The target, an acylphosphatase from Thermogymnomonas acidicola, poses a problem of mixed chemistry. At this site a helix carrying both acidic and basic side chains lies beside a strand, with valine, leucine and tyrosine side chains among the charges. A binder has to cover the greasy parts while leaving the polar groups with suitable partners.

The target sequence: MGMKSYRVRFFGRVQGVNFRRSTADMARRLGVRGWVMNMPDGSVEALLQGPEERVRELVDYCRTSIRLASVTRVQLEEVEAEEFMDFTVRL

The starting binder, a nanobody of 118 residues: EVQLQASGGGLVQPGGSLRLSCAASGIILSDASFSWYRQAPGKQREVVATIRSSGKELYQDSVEGRFTISRDMAKNTVYLQMNSLKPEDTAVYFCNALDLGYRLQEYWGQGTQVTVSS

A model of the two together, with the target as the first chain:
């Protein structure tokens, strides 16, 4: 009902530190759909689709709770996107 | 215009306490997640604690049990109570707000220096 889509970019030490897997696992627990992938510039980008509160919770988890990662900055944008039925790790 | 004013830093002995304050204007505490970050010389900035718009609190492992994030809705202010301070807590501390509502924007306050000297 209140489903929205957000494109989020995480900067910092976020590749090679289990970031995408940890994001996907928490997204599934929260019922957030979409995808997460490594970007060529060393950042991680995700499309997060779900209720605003669940998306906020996931973003805060990714910023604070992935032990090997260090997120120094995020960028966020609400976007129009196709509907997703699951959450996937993209290469 | 959203503004975040951090204050409360200072010099303290190991084992001491400080309370940091982040006064927000242009944004209501229930509309955003607020975080305290810190940056020590030569290190990357790291998040220490977050309080979500719902009031749920999250902590970095190294400060859990010693630091408490809180908020006063009437004063529109977020706090970081730092107890049992250690030299490794020495850093510039920054207040951060993440608004996923209308603004879709991350906001930063000025830093406040915390120095824990032996």
């Amino acid at each position: 009902m209140g489903m929205k889509s957000y494109r989020v970019r995480f900067f910092g030490r976020v590749q090679g530190v289990n970031f995408r897997r940890s994001t996907a696992d928490m997204a599934r627990r929260l019922g957030v759909r979409g995808w997460v992938m490594n970007m060529p510039d060393g950042s991680v980008e995700a499309l997060l689709q779900g209720p605003e509160e669940r998306v906020r919770e996931l973003v805060d988890y990714c910023r604070t709770s992935i032990r090997l990662a260090s997120v120094t900055r995020v960028q966020l944008e609400e976007v129009e996107a196709e509907e997703f039925m699951d959450f996937t790790v993209r290469l | 215009e959203v503004q975040l004013q951090a204050s409360g830093g200072g010099l303290v002995q190991p084992g001491g306490s400080l309370r940091l304050s982040c006064a927000a204007s242009g944004i209501i505490l229930s509309d955003a997640s607020f975080s305290w970050y810190r940056q020590a010389p030569g290190k990357q900035r790291e998040v220490v604690a977050t309080i979500r718009s719902s009031g749920k609190e999250l902590y970095q492992d190294s400060v859990e049990g010693r630091f408490t994030i809180s908020r006063d809705m009437a004063k529109n202010t977020v706090y970081l109570q730092m107890n049992s301070l250690k030299p490794e807590d020495t850093a510039v501390y920054f207040c951060n707000a993440l608004d996923l509502g209308y603004r879709l924007q991350e906001y930063w306050g000025q830093g406040t220096q915390v120095t824990v000297s032996s």

Residues are numbered sequentially along each chain, without an antibody numbering scheme. Every structure here is modelled, and every effect on binding comes from a computed interface score rather than an experiment. Each mutant is compared with the parent sequence, meaning the best design up to that point.

## Arg52Met/Leu100His

With Arg52Met/Leu100His, the nanobody is less likely to bind, by the model. In the parent sequence, CDR2's Arg52 forms salt bridges with target Glu57 and Asp60, while CDR3's Leu100 rests against target Arg56 and Leu76. The mutant removes a charge at one position and adds polarity at the other. It cannot be placed reliably on the target, so neither substitution can be singled out, and both are dropped.

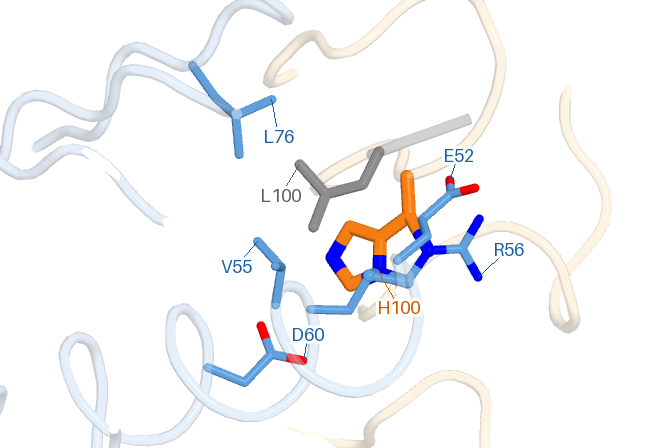
Leu100His near target Glu52, Val55, Arg56, Asp60 and Leu76, with the old side chain gray, the new one orange and target residues blue. In every panel, a dashed line is a polar contact in that particular model; some don't hold up in repeat predictions, and the text doesn't count them.

## Leu100Phe

Leu100Phe improves predicted binding and enters the parent sequence. The ring keeps leucine's contacts with target Arg56 and Leu76 and also reaches Tyr6, Val55 and Val59. A larger nonpolar side chain probably fills this hollow between helix and strands more completely. Binder Glu106 also comes to lie against target Arg73.

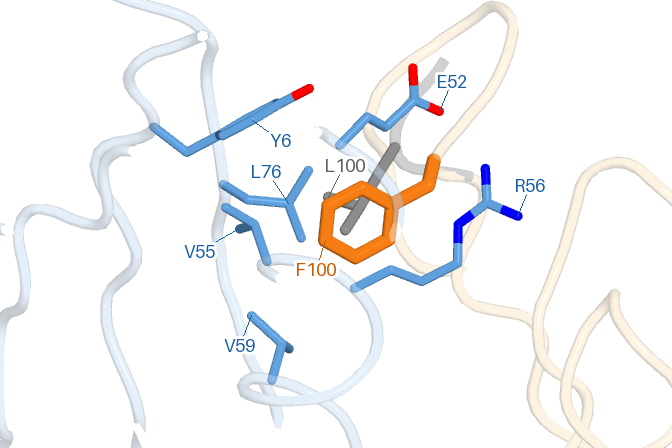
Leu100Phe with target Tyr6, Glu52, Val55, Arg56, Val59 and Leu76.

## Leu104Ile

Leu104Ile is predicted to be severely damaging and is discarded. Leucine at this CDR3 position lies across target Tyr6, Leu76 and Glu78, whereas the mutant yields no dependable complex. Isoleucine is similarly hydrophobic but branches closer to the backbone, which suggests that shape matters here.

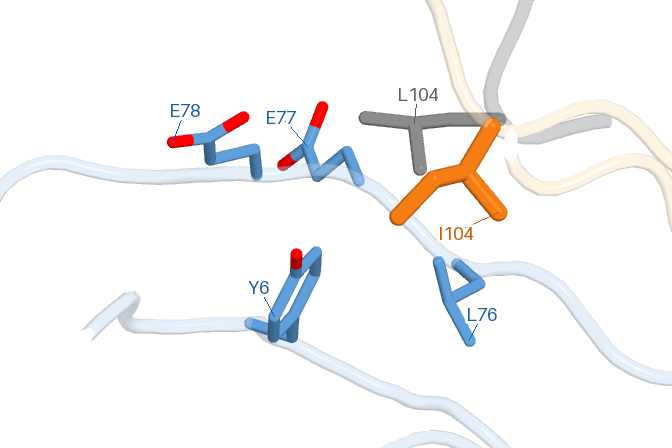
Leu104Ile with target Tyr6, Leu76, Glu77 and Glu78.

## Ser33Asp

The Ser33Asp mutant is far inferior by the score, so serine stays. In CDR1, Ser33 hydrogen-bonds to target Asp60. Aspartate would replace a hydrogen-bond donor with a negative charge facing another negative charge. Repulsion is a plausible cause, though the model finds no convincing arrangement in which to check it.

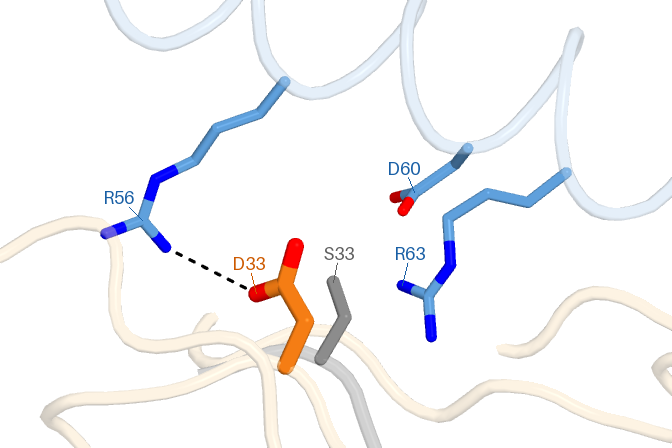
Ser33Asp with target Arg56, Asp60 and Arg63.

## Arg52Lys/Tyr102Arg

Arg52Lys/Tyr102Arg is predicted to be advantageous, and both substitutions are kept. Binder Arg52 lies against target Glu57 and Asp60, with a salt bridge to the former, while lysine only grazes them. Neither tyrosine nor arginine at CDR3 position 102 makes a lasting contact, although nearby Leu104 gains one with target Glu77. These contacts leave the improvement largely unexplained, but they show that the salt bridge is dispensable.

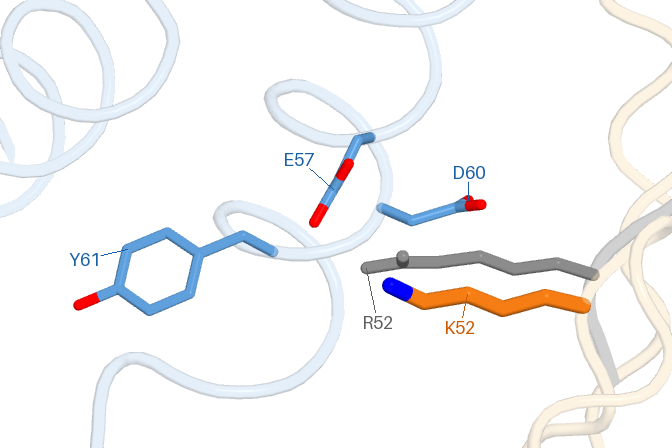
Arg52Lys with target Glu57, Asp60 and Tyr61.

## Gln105Gly

Predicted binding improves with Gln105Gly, which is carried forward. Both residues merely brush target Leu76, but elsewhere in CDR3, Leu98 now reaches target Val59. Glycine allows more backbone conformations and may let the loop settle closer to the nonpolar surface.

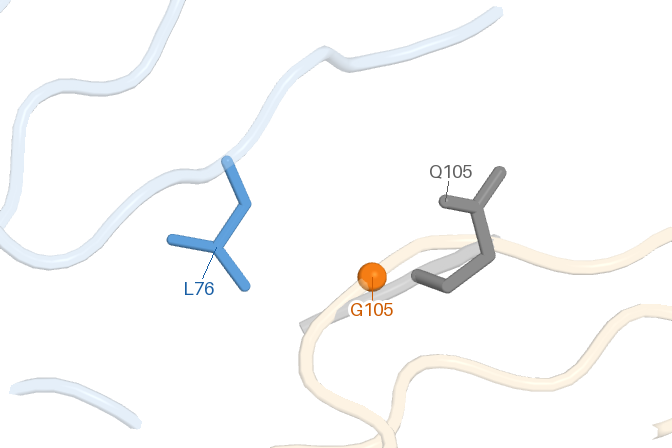
Gln105Gly beside target Leu76.

## Glu106Phe

Glu106Phe makes the nanobody much less likely to bind, by the model, and is not adopted. In CDR3, Glu106 sits against target Arg73 and Val74 and hydrogen-bonds to the Val74 backbone. Phenylalanine touches both residues and Arg63 too, but loses that bond.

Binder Arg45, in the framework, also loses its hydrogen bond to the target Thr72 backbone, and Leu104 parts from target Glu78. Extra packing and a hydrogen bond gained between binder Ser35 and target Arg63 apparently cannot compensate.

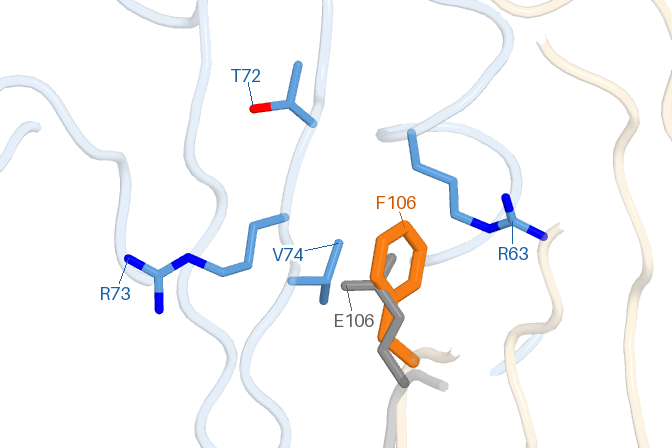
Glu106Phe with target Arg63, Thr72, Arg73 and Val74.

## Ser35Pro/Gly105Glu

For Ser35Pro/Gly105Glu, predicted binding is sharply reduced, and the parent sequence stands. At the end of CDR1, proline presses against target Arg63 and Thr64, where serine only skims Arg63. Glutamate at binder position 105 finds no stable partner.

Three hydrogen bonds disappear: binder Tyr37 to target Arg63, binder Arg45 to the target Thr72 backbone, and binder Ser53 to target Arg56. Such scattered losses suggest a shifted interface, which either a rigid proline or the loss of glycine could cause.

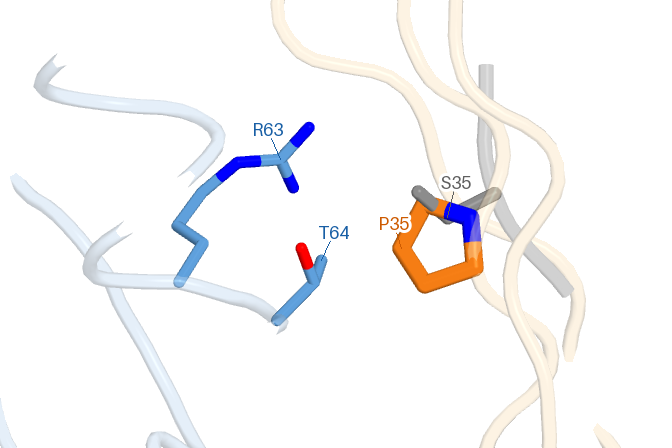
Ser35Pro with target Arg63 and Thr64.

## Glu106Ser

Glu106Ser is far inferior by the score and is set aside. Serine hardly reaches target Val74, giving up the backbone hydrogen bond and the contact with Arg73. Binder Arg45 again loses its bond to target Thr72. A short polar side chain seems unable to stand in for glutamate.

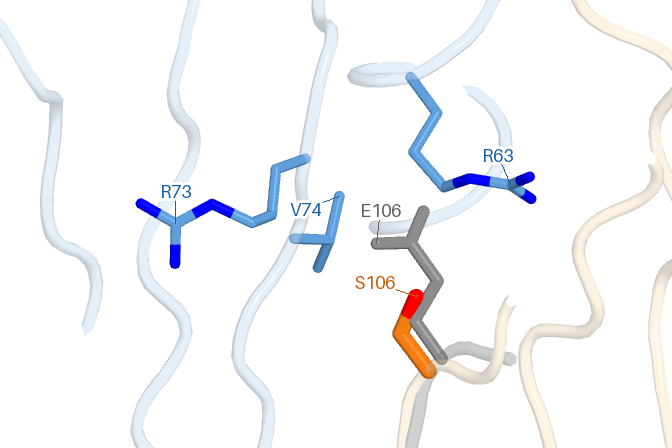
Glu106Ser with target Arg63, Arg73 and Val74.

## Glu106Gln

Glu106Gln is predicted to be highly damaging, so glutamate remains. Glutamine is nearly the same size and still lies against target Arg73 and Val74, yet the same two hydrogen bonds to the target backbone are lost. Together, the three replacements point to the carboxylate itself, a strong hydrogen-bond acceptor whose charge suits the neighboring target arginines.

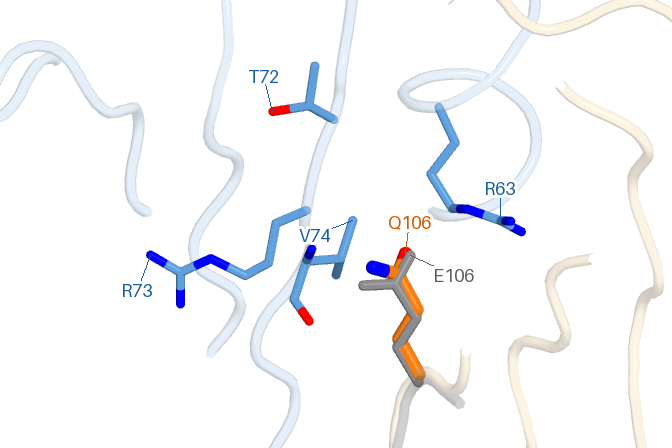
Glu106Gln with target Arg63, Thr72, Arg73 and Val74.

## Ser33Asn/Ser53Asp

The Ser33Asn/Ser53Asp mutant is much less likely to bind, by the model, and goes no further. Asparagine preserves the hydrogen bond to target Asp60. In CDR2, aspartate turns serine's hydrogen bond with target Arg56 into a salt bridge, and binder Gln44 gains a hydrogen bond to target Ser70.

However, the binder Asp31 backbone loses its bond to target Arg56, and binder Leu98 leaves target Val59. Those losses may outweigh the gains, but neither substitution can be blamed alone.

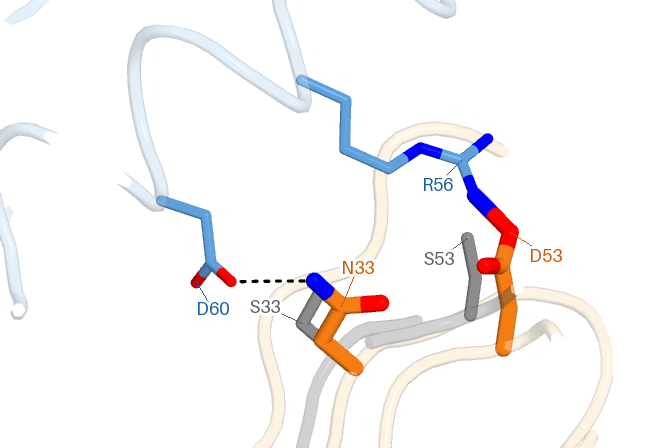
Ser33Asn/Ser53Asp with target Arg56 and Asp60.

## Asp99Phe/Gly105Leu

Predicted binding drops steeply with Asp99Phe/Gly105Leu, and neither substitution is retained. Both original CDR3 residues have only marginal contact with target Leu76, and the mutant has no reliable modelled placement. Bulky nonpolar groups may disturb the loop, though the contacts cannot confirm this.

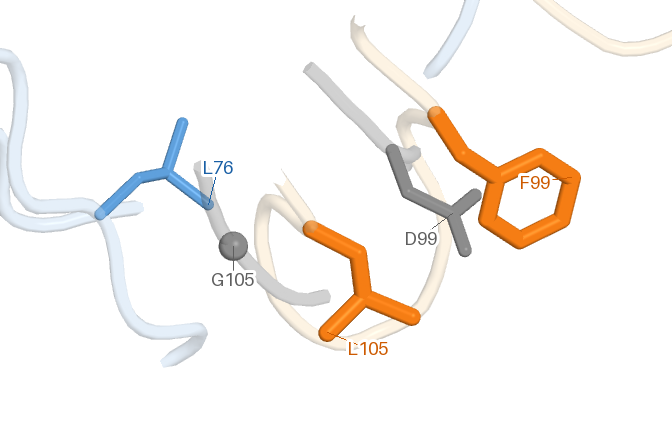
Asp99Phe/Gly105Leu near target Leu76.

## Ser33Thr

Ser33Thr is superior by the score and joins the parent sequence. Threonine keeps the hydrogen bond to target Asp60 and also packs against that residue. Its extra methyl group probably tightens the fit while the hydroxyl does the same job as before.

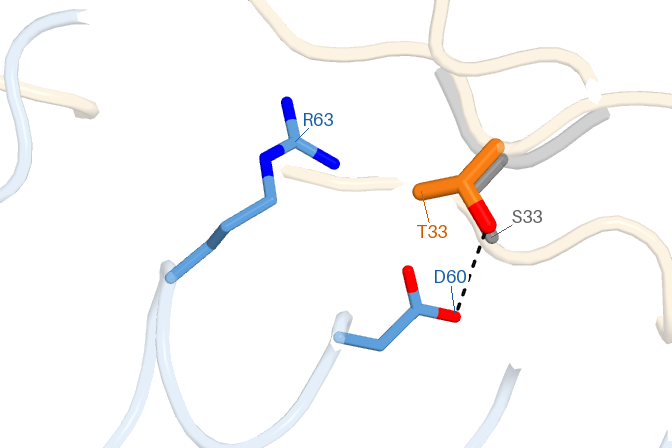
Ser33Thr with target Asp60 and Arg63.

## Ile28Ala

Ile28Ala is predicted to be tolerated but brings no clear gain, so isoleucine stays. Neither side chain at this CDR1 position engages the target consistently, which probably explains the indifference.

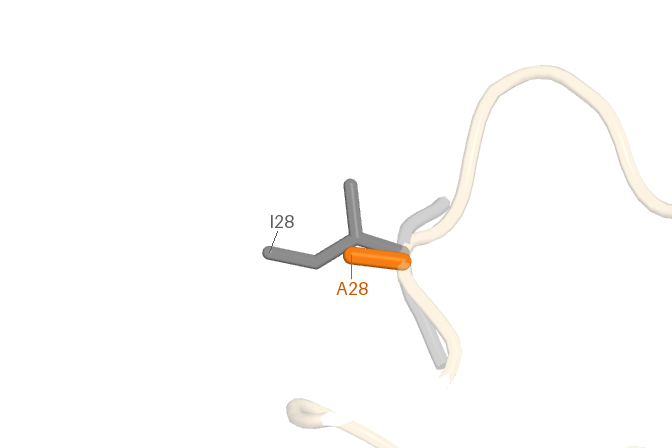
Ile28Ala, with no target residue near enough to draw.

## Glu57Thr

Predicted binding is essentially unchanged by Glu57Thr in the binder's CDR2, and the parent sequence keeps its glutamate. Neither residue holds a contact with the target, so this charge appears to contribute little.

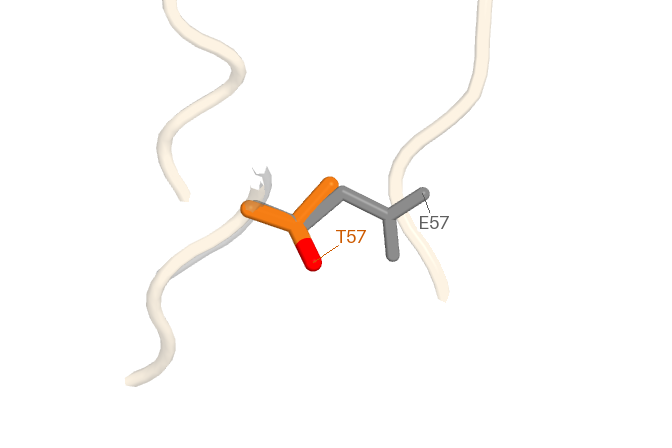
Binder Glu57Thr, with no target residue within drawing range.

## Ser53Lys/Leu58Ile

Ser53Lys/Leu58Ile makes the nanobody more likely to bind, by the model, and both CDR2 substitutions are kept. In the current parent sequence, Ser53 has little contact with target Arg56. Lysine lies along that arginine, bringing like charges close, but also forms a salt bridge with target Glu53. Isoleucine rests on target Thr64, where leucine only skirts Thr64 and Ser65. Either new contact could account for the gain.

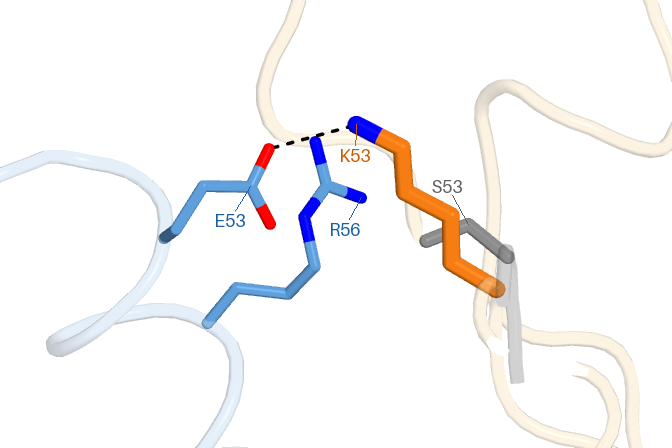
Ser53Lys with target Glu53 and Arg56.

## What this target wants from a binder

The best design overall carries Ser33Thr/Arg52Lys/Ser53Lys/Leu58Ile/Leu100Phe/Tyr102Arg/Gln105Gly. It is far superior to the starting nanobody by the score, and its interface is modelled with confidence.

Its sequence: EVQLQASGGGLVQPGGSLRLSCAASGIILSDATFSWYRQAPGKQREVVATIKKSGKEIYQDSVEGRFTISRDMAKNTVYLQMNSLKPEDTAVYFCNALDFGRRLGEYWGQGTQVTVSS

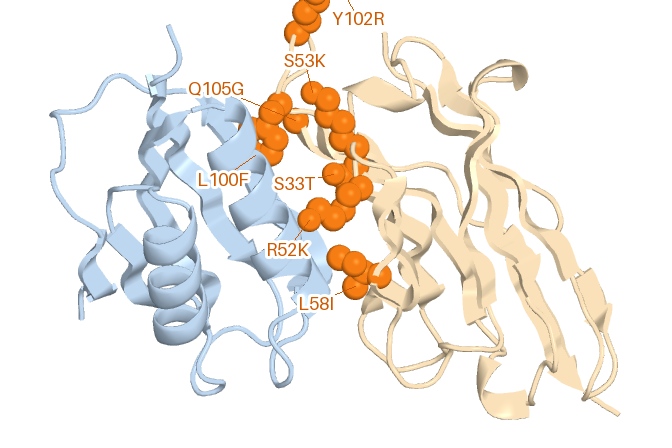
The whole final complex, with the target pale blue, the binder pale orange and side chains that differ from the start as orange spheres.

The predictions favor a nonpolar center supplied by CDR3. Binder Phe100 fills the hollow lined by target Tyr6, Val55, Val59 and Leu76, flanked by leucines at binder positions 98 and 104. Glycine at 105 seems to help that loop fit.

Around this center, they favor precise polar partners. Binder position 106 needs glutamate, which in the final model bonds to the target Val74 backbone and forms a salt bridge with Arg63. Binder Tyr37 and Asn96 also hydrogen-bond to that arginine, while binder Arg45 holds the target Thr72 backbone. Position 33 suits a small hydroxyl side chain facing target Asp60, with threonine the best tried. Binder Lys52, Lys53 and Ile58 meet the helix at target Asp60, Glu53 and Thr64 respectively, though none was tested alone.

The predictions argue against an acid at binder position 33, isoleucine at 104 and giving up the carboxylate at 106. They also caution against judging a substitution by one new salt bridge or packing contact, since several mutants gain these while losing hydrogen bonds elsewhere and score much worse.